Substitutions in an antibody Fv designed against a Burkholderiales anti-anti-sigma factor

Target, an anti-anti-sigma factor from Burkholderiales (possibly a single domain): MLILPQALTQTQATQSLAGLAAEMANEGEQVVVDVAPLAQFDSVALAVLLALHRQAQALGKSLQLQGTPPRLADLARLYGVSDLLGLAPAVAPAGPR

Starting Fv (heavy chain H: and light chain L:, each numbered sequentially): VH: QVQLVQSGAEVKKPGASVKVSCKASGYTFTKSLIHWVRQAPGQGLEWMGRIYPEYDDTKYAPRLQDRVTMTRDTSTSTVYMELSSLRSEDTAVYYCARPYNYRGWYWGQGTTVTVSS VL: DVVMTQSPLSLPVTLGQPASISCKSSQSLLRSNGNNGLNWFQQRPGQSPRRLIYWASNRLSGVPDRFSGSGSGTDFTLKISRVEAEDVGVYYCMQSLTGERTFGQGTRLEIK

In silico complex, binder last:
């Protein structure tokens, strides 16, 4: 299992991505990424997760996130990458119409 | 198209070493793993290990880790598997294989290694 | 080390009858997300192995629906509902939970 750090902003992204990508080779054919530790982040965290997804596909592995914070799920929806990251798509609520 | 082309058959004596090559084409060589699997005559499949060419990172089966070495040459898109201190039990067909779309593998054609006195 | 043990090692079957192959793991293959790192391969005579089943029960595209996988944790089963002549070969389970891969000994399926 890959475990995300507490912070993924511009400052940490390059080093964190390199470490996580290298560790992925030691995972089985399904790579579970624990996102729950992530507390301090911006859109750079999405870029890191998308890069990990591309890396998993290149290695012939599947990537699955677990413990995604609601704020990160909202950010993924805002940037239109929820489906690519395997996050549950928003069900259109019965809204005020 | 993805291809894995292995070196030709080898005959070795006990105690020698063998180095089998696997040349990859049709994909980004450094970004995928290459696994090595062998099969002795009339026997099952045995995973020997894998190499991650981008980082020159290897993982070997515990039974073989003292005798197997995997290397790569990124300039020729080729991986190598070297097995030392050969025994008659090492007589097998040796395959390189590349995982794709995380469910299937492309296999090399196999390399027969015969260890006999 | 994960050890994979298959039974039976030899399986003669009458054409059109069901076949069942057991695979046991020395360690649980169950992930925290509920998936198992267990696979089934088929090797027909003179051919490279091909994967039939991934994550214990999922058939790959092009695998006939007479093949099914089941089980979780340490105990897994491959079933063929009606054996056909083309099913002759050796069947392997393989764990893919860890960065290693471990095959079972193989089960040779033959038509009586």
């Amino acid at each position: 299992m890959l475990i995300l750090p507490q912070a993924l902003t511009q400052t940490q992204a390059t080093q964190s991505l390199a470490g996580l990508a290298a560790e992925m080779a030691n995972e089985g054919e399904q790579v579970v990424v624990d996102v729950a530790p992530l507390a301090q982040f911006d859109s750079v965290a999405l870029a890191v997760l998308l890069a990990l997804h591309r890396q998993a596909q290149a290695l012939g592995k599947s990537l699955q996130l677990q413990g995604t914070p609601p704020r990160l799920a909202d950010l993924a929806r805002l940037y239109g990458v929820s489906d690519l990251l395997g996050l549950a798509p928003a069900v259109a609520p019965a809204g005020p119409r | 198209q993805v291809q894995l082309v292995q070196s030709g058959a080898e005959v070795k004596k006990p105690g020698a070493s063998v180095k089998v090559s696997c040349k990859a084409s049709g994909y980004t060589f450094t970004k995928s793993l290459i696994h090595w699997v062998r099969q002795a005559p009339g026997q099952g499949l045995e995973w020997m290990g894998r190499i991650y060419p981008e980082y020159d990172d290897t993982k070997y089966a515990p039974r073989l880790q003292d005798r197997v070495t995997m290397t790569r040459d990124t300039s020729t898109s080729t991986v190598y598997m070297e097995l030392s201190s050969l025994r008659s039990e090492d007589t097998a067909v040796y395959y390189c294989a590349r995982p794709y779309n995380y469910r299937g593998w492309y296999w090399g054609q196999g390399t027969t290694v015969t260890v006999s006195s | 080390d994960v050890v994979m043990t298959q039974s039976p090692l030899s399986l003669p079957v009458t054409l059109g009858q069901p076949a069942s192959i057991s695979c046991k793991s020395s360690q649980s293959l169950l992930r925290s997300n509920g998936n198992n790192g267990l696979n089934w391969f088929q090797q027909r005579p003179g051919q490279s192995p091909r994967r039939l089943i991934y994550w214990a029960s999922n058939r790959l595209s092009g695998v006939p629906d007479r093949f099914s996988g089941s089980g979780s944790g340490t105990d897994f089963t491959l079933k063929i509902s009606r054996v056909e002549a083309e099913d002759v070969g050796v069947y392997y389970c393989m764990q893919s939970l860890t960065g290693e891969r471990t095959f079972g000994q193989g089960t040779r399926l033959e038509i009586k």

All structures, and the effects judged from their binding interfaces, were computational predictions rather than measurements.

(1) The mutant combining H:p.Tyr100Leu and L:p.Asn35Ser had a strongly negative predicted effect relative to the starting design. L:Asn35 had hydrogen-bonded to target Gln30 and rested against it, while H:Tyr100 had only grazed target Gly60. Serine may have been too short to reach Gln30, but the complex could not be modelled reliably, and the substitutions could not be assessed separately.

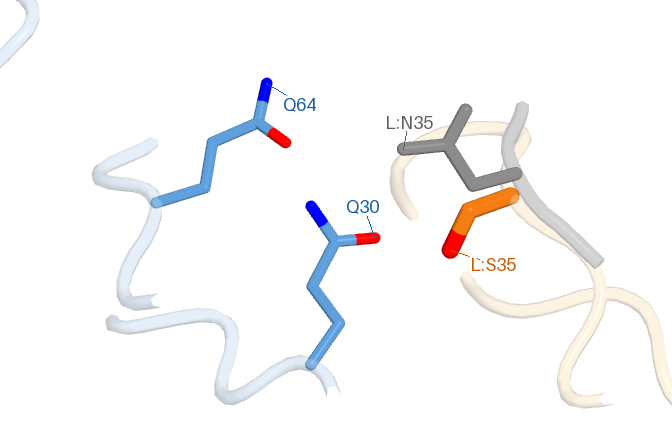
L:p.Asn35Ser overlaid on the earlier pose, with the old side chain gray, the new one orange, and target Gln30 and Gln64 blue. Dashes in these pictures mark polar contacts in a single prediction; the text follows the consensus of the predictions, so the two can differ.

(2) For H:p.Leu33Phe, H:p.Arg50Glu and L:p.Arg101Tyr together, the predicted effect was also strongly negative. H:Leu33 had packed against target Leu59, H:Arg50 had contacted target Ala25 and hydrogen-bonded to Asn26, and L:Arg101 had lain against target Glu29. No dependable binding mode emerged, so crowding at Leu59 and loss of the Asn26 bond remained only possible causes.

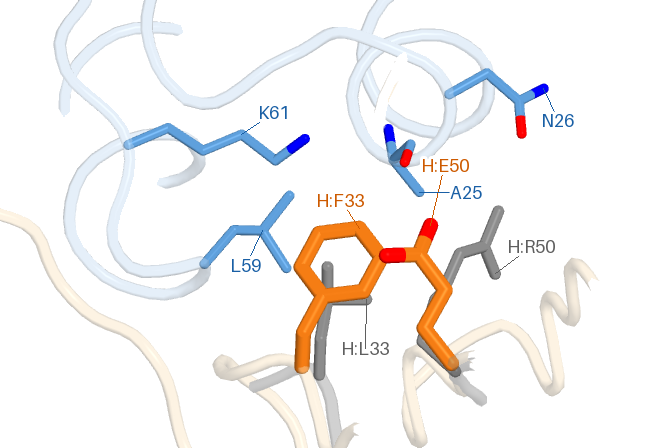
H:p.Leu33Phe and H:p.Arg50Glu overlaid on the earlier pose, with target Ala25, Asn26, Leu59 and Lys61.

(3) Combining H:p.Ser32Gly, H:p.Tyr52Phe and L:p.Gly99Ala gave a positive predicted effect, and this mutant became the running best. H:Gly32 gave up serine's hydrogen bond to the target Ala58 backbone, but H:Arg98 formed one instead. H:Phe52, lacking the hydroxyl, lost a bond to target Gln55 while keeping its ring against the nonpolar Ala25 and Leu59. L:Ala99 exchanged a backbone hydrogen bond with target Asn26 for packing. The lost bonds thus appeared dispensable, although no single substitution could be credited.

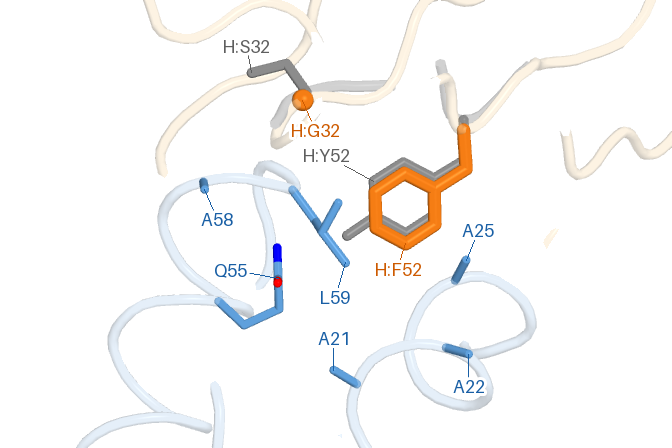
H:p.Tyr52Phe and H:p.Ser32Gly with target Ala25, Gln55, Ala58 and Leu59.

(4) H:p.Phe52Trp with L:p.Thr98Asn had a large negative predicted effect against the new running best. H:Phe52 had covered target Ala25 and Leu59, whereas L:Thr98 had scarcely reached target Glu27 and Gly28. The larger indole may not have fitted the phenyl ring's site, but the mutant's placement was too uncertain to confirm this.

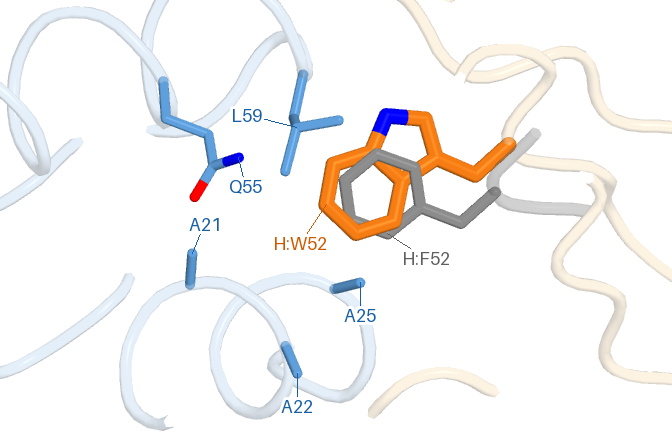
H:p.Phe52Trp with target Ala21, Ala22, Ala25, Gln55 and Leu59.

(5) On its own, L:p.Asn35Leu had a negative predicted effect. Leucine still lay against target Gln30 but could not reproduce asparagine's hydrogen bond. Because the side chains are similar in size, the result suggested that the polar amide mattered here beyond simply filling space.

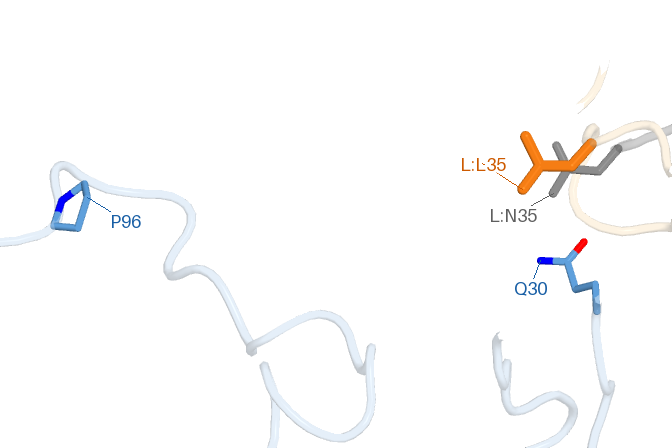
L:p.Asn35Leu with target Gln30 and Pro96.

(6) The predicted effect of H:p.Glu54Leu plus H:p.Lys59Tyr was strongly negative. H:Glu54 had made only marginal contact with target Gln55, as had H:Lys59 with target Asn26. The mutant yielded no trustworthy complex, and such slight contacts did not explain so large a decline.

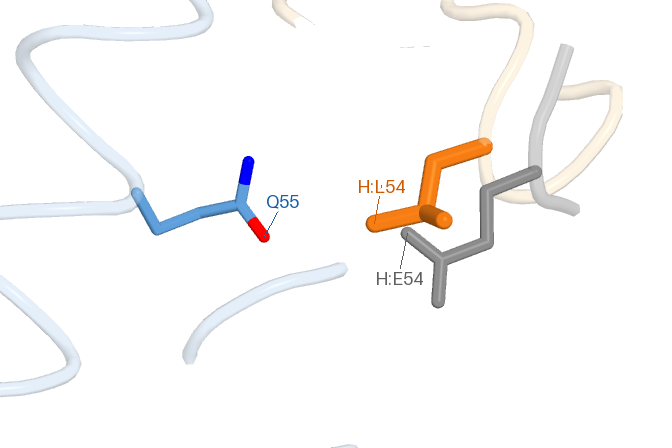
H:p.Glu54Leu overlaid on the earlier pose, beside target Gln55.

(7) A mutant carrying H:p.Lys31His, H:p.Trp105Tyr and L:p.Trp55Leu showed a negative predicted effect. H:His31 lacked the hydrogen bond from the lysine's backbone to target Gln55, and L:Leu55 lost the broad indole's packing against target Gln30 and Ser62. The backbone bond between H:Asn101 and target Gln57 also disappeared. H:Tyr105 gained a hydrogen bond to target Glu29 and H:Pro99 settled against target Gly60, but these gains apparently did not compensate.

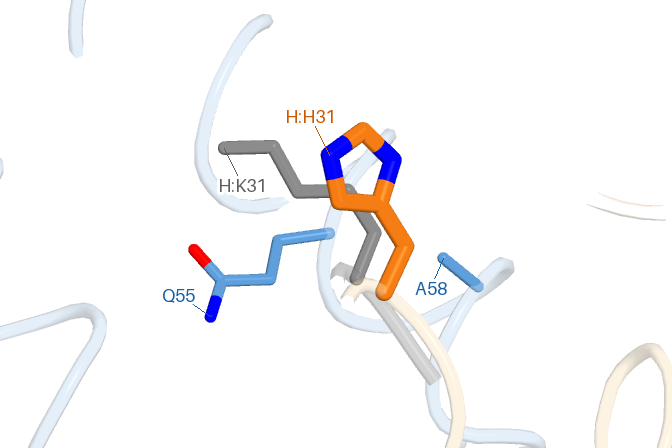
H:p.Lys31His with target Gln55 and Ala58.

(8) L:p.Gly37Ala was essentially neutral in predicted effect and was not carried forward. Alanine, like glycine, only brushed target Gln30, and L:Arg101 no longer packed against target Glu29. The added methyl group seemed to be tolerated without making a useful contact.

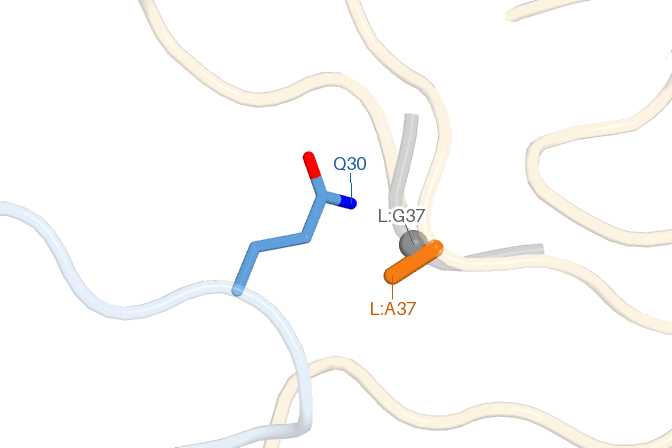
L:p.Gly37Ala beside target Gln30.

(9) When L:p.Gly34Arg, L:p.Asn35Gln and L:p.Ser96Thr were introduced together, the predicted effect was negative. Neither L:Gly34 nor L:Arg34 engaged the target consistently, and L:Thr96 preserved serine's interactions with target Glu29. The longer L:Gln35 lost the hydrogen bond to target Gln30, and L:Arg101 lost its packing and salt bridge with Glu29. The Gln30 loss echoed mutant 5 and suggested that the amide's reach mattered, although it was not isolated here.

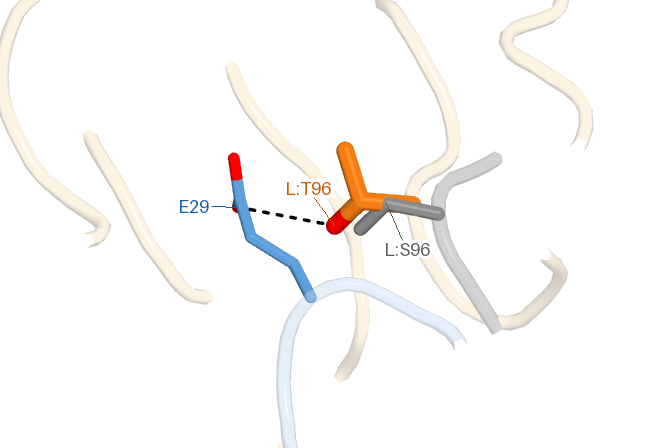
L:p.Ser96Thr beside target Glu29.

(10) The single substitution L:p.Ser96Lys produced a large negative predicted effect. Serine had held target Glu29 through close packing and hydrogen bonds, including one between their backbones. Although lysine could in principle pair with glutamate, no credible pose was found. The site probably suited a short hydroxyl-bearing residue and lacked room for a long side chain, even one of complementary charge.

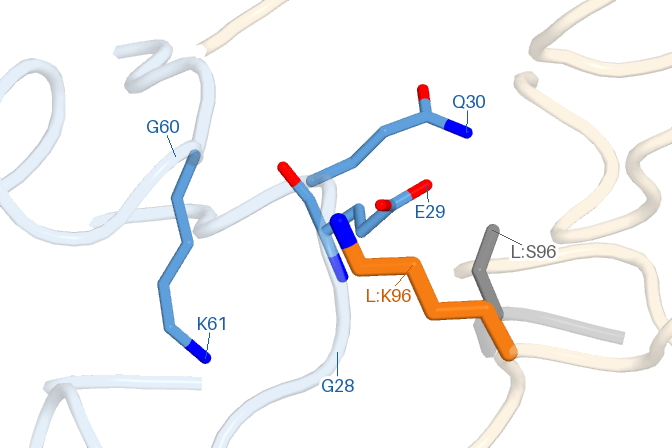
L:p.Ser96Lys overlaid on the earlier pose, with target Gly28, Glu29, Gln30, Gly60 and Lys61.

(11) With H:p.Lys31Ile, the predicted effect was negative. Isoleucine packed against target Ala58, but the backbone hydrogen bond to target Gln55 was lost, as it had been with histidine. H:Trp105 gained a hydrogen bond to target Glu29, while H:Tyr55 lost its packing with target Ala22 and L:Arg101 its salt bridge to Glu29. Lysine may have supported a backbone position that the β-branched isoleucine disturbed.

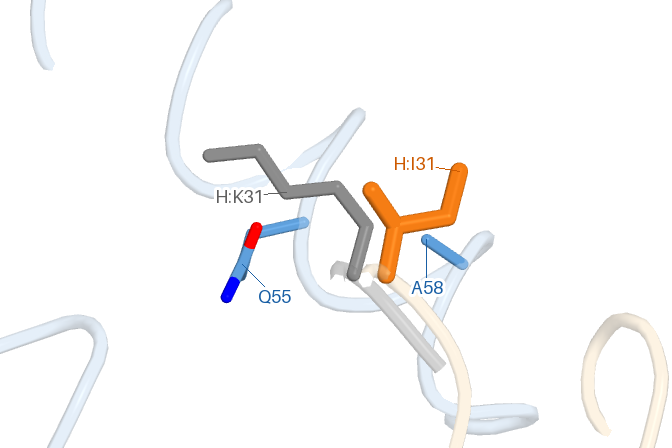
H:p.Lys31Ile with target Gln55 and Ala58.

(12) H:p.Glu54Tyr, H:p.Pro99Gln and L:p.Arg31His jointly had a strongly negative predicted effect. L:Arg31 had lain along target Gln30 and hydrogen-bonded to its backbone, whereas H:Glu54 had only skimmed target Gln55, and H:Pro99 target Ala58 to Gly60. Histidine's shorter reach or the loss of proline's rigidity could have contributed, but there was no reliable model in which to check.

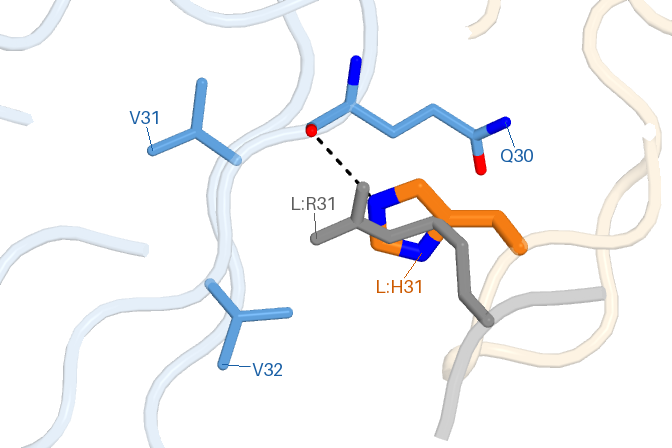
L:p.Arg31His with target Gln30, Val31 and Val32.

(13) Pairing H:p.Gly32Trp with L:p.Thr98Tyr led to a large negative predicted effect. H:Gly32 had lightly touched target Ala58 and Leu59, and L:Thr98 target Glu27 and Gly28. The mutant could not be placed with confidence. Light contact need not mean free space, and either aromatic side chain may have crowded the interface.

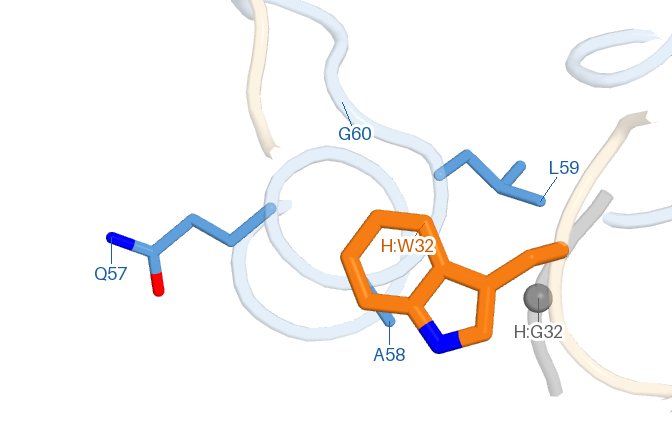
H:p.Gly32Trp with target Gln57, Ala58, Leu59 and Gly60.

(14) For H:p.Asn101Arg with L:p.Arg101Tyr, the predicted effect was positive, and both substitutions entered the running best. H:Arg101 only grazed target Gln57, with which asparagine had shared a backbone hydrogen bond. L:Tyr101 gave up arginine's packing and salt bridge with target Glu29 but also removed a positive charge near target Lys61. L:Ala99 gained contact with target Glu27, while H:Tyr102 disengaged from target Gly60 and Ser62. Relief of repulsion may have helped, but the contacts explained the gain poorly, and the same tyrosine had not rescued mutant 2.

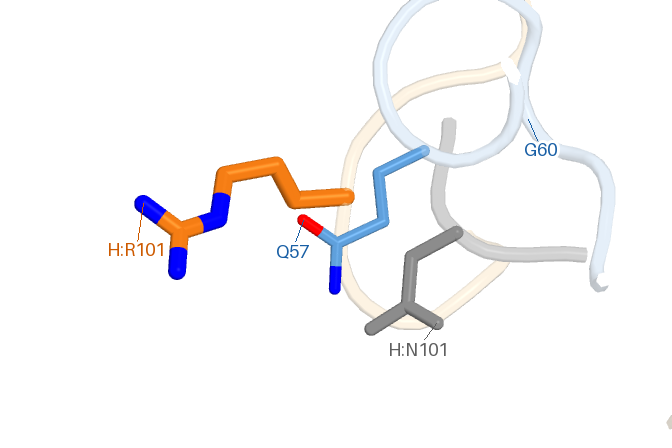
H:p.Asn101Arg with target Gln57 and Gly60.

(15) H:p.Tyr102Ile alone had a positive predicted effect and was added to the running best. The tyrosine had by then no stable contact with the target, whereas isoleucine nestled against target Glu29, Lys61 and Ser62. Nearby, H:Pro99 gained packing with target Gly60, and H:Tyr100 with target Gln57 and Ala58, although L:Arg31 lost its bond to the target Gln30 backbone. The compact aliphatic side chain probably fitted the carbon portions of its polar neighbours and let CDR-H3 sit closer.

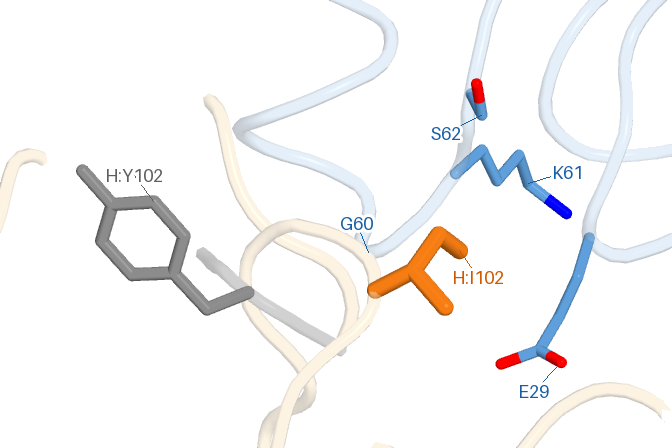
H:p.Tyr102Ile with target Glu29, Gly60, Lys61 and Ser62, the earlier binder overlaid on the new pose.

(16) The mutant with H:p.Gly32Val and H:p.Leu33Ile showed a strongly negative predicted effect. H:Val32 made only faint contact with target Ala58, much as glycine had, and H:Ile33 still packed against target Leu59, but the binder shifted. H:Lys31 lost its bond to target Gln55, H:Lys59 its packing with target Asn26, and H:Tyr100 its packing with target Gln57. New hydrogen bonds from H:Arg103 to target Ser62 and from L:Arg31 to target Gln30 apparently did not offset this. Adjacent β-branched residues may have distorted CDR-H1.

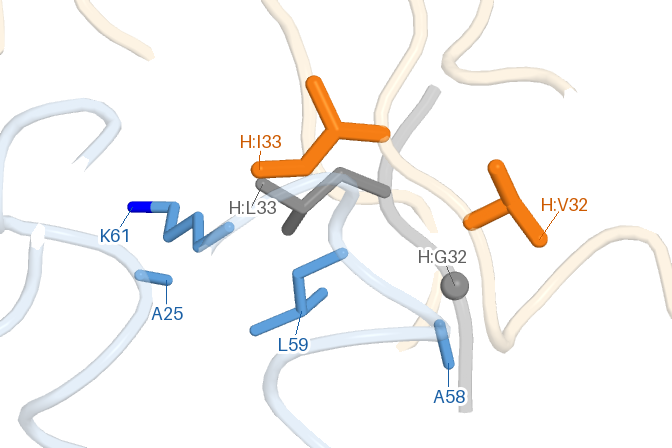
H:p.Leu33Ile and H:p.Gly32Val with target Ala25, Ala58, Leu59 and Lys61.

Mutant 15 was the overall best, with a confidently modelled interface and a strongly positive predicted effect relative to the start. It carried H:p.Ser32Gly, H:p.Tyr52Phe, H:p.Asn101Arg, H:p.Tyr102Ile, L:p.Gly99Ala and L:p.Arg101Tyr.

Final Fv: VH: QVQLVQSGAEVKKPGASVKVSCKASGYTFTKGLIHWVRQAPGQGLEWMGRIFPEYDDTKYAPRLQDRVTMTRDTSTSTVYMELSSLRSEDTAVYYCARPYRIRGWYWGQGTTVTVSS VL: DVVMTQSPLSLPVTLGQPASISCKSSQSLLRSNGNNGLNWFQQRPGQSPRRLIYWASNRLSGVPDRFSGSGSGTDFTLKISRVEAEDVGVYYCMQSLTAEYTFGQGTRLEIK

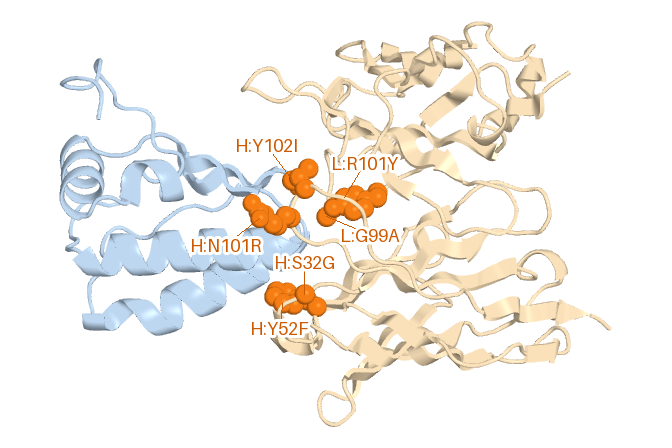
The whole final complex, with the target pale blue, the binder pale orange and side chains differing from the start as orange spheres.

At target Glu29 and Gln30, the predictions favored precisely sized polar partners: a small hydroxyl residue at L:Ser96 and a short amide at L:Asn35. These were supported by the L:Arg51 salt bridge, hydrogen bonding from L:Asn33, and packing from L:Arg31 and the aromatic L:Trp55. At target Ala25 and Leu59, they favored nonpolar cover from H:Phe52 and H:Leu33, bordered by hydrogen bonds from H:Arg50 to target Asn26 and from the H:Lys31 backbone to target Gln55. Beside target Lys61, the compact hydrophobic H:Ile102 was the only improvement traced to a single substitution; the uncharged L:Tyr101 was favored jointly with H:Arg101, which shared a backbone bond with target Gln57 in the final model.

The predictions disfavored a long side chain in place of L:Ser96, loss of the L:Asn35 hydrogen bond and isoleucine in place of H:Lys31. On the weaker evidence of combined substitutions, they also disfavored bulky or branched replacements for H:Gly32 and a bicyclic ring in place of H:Phe52.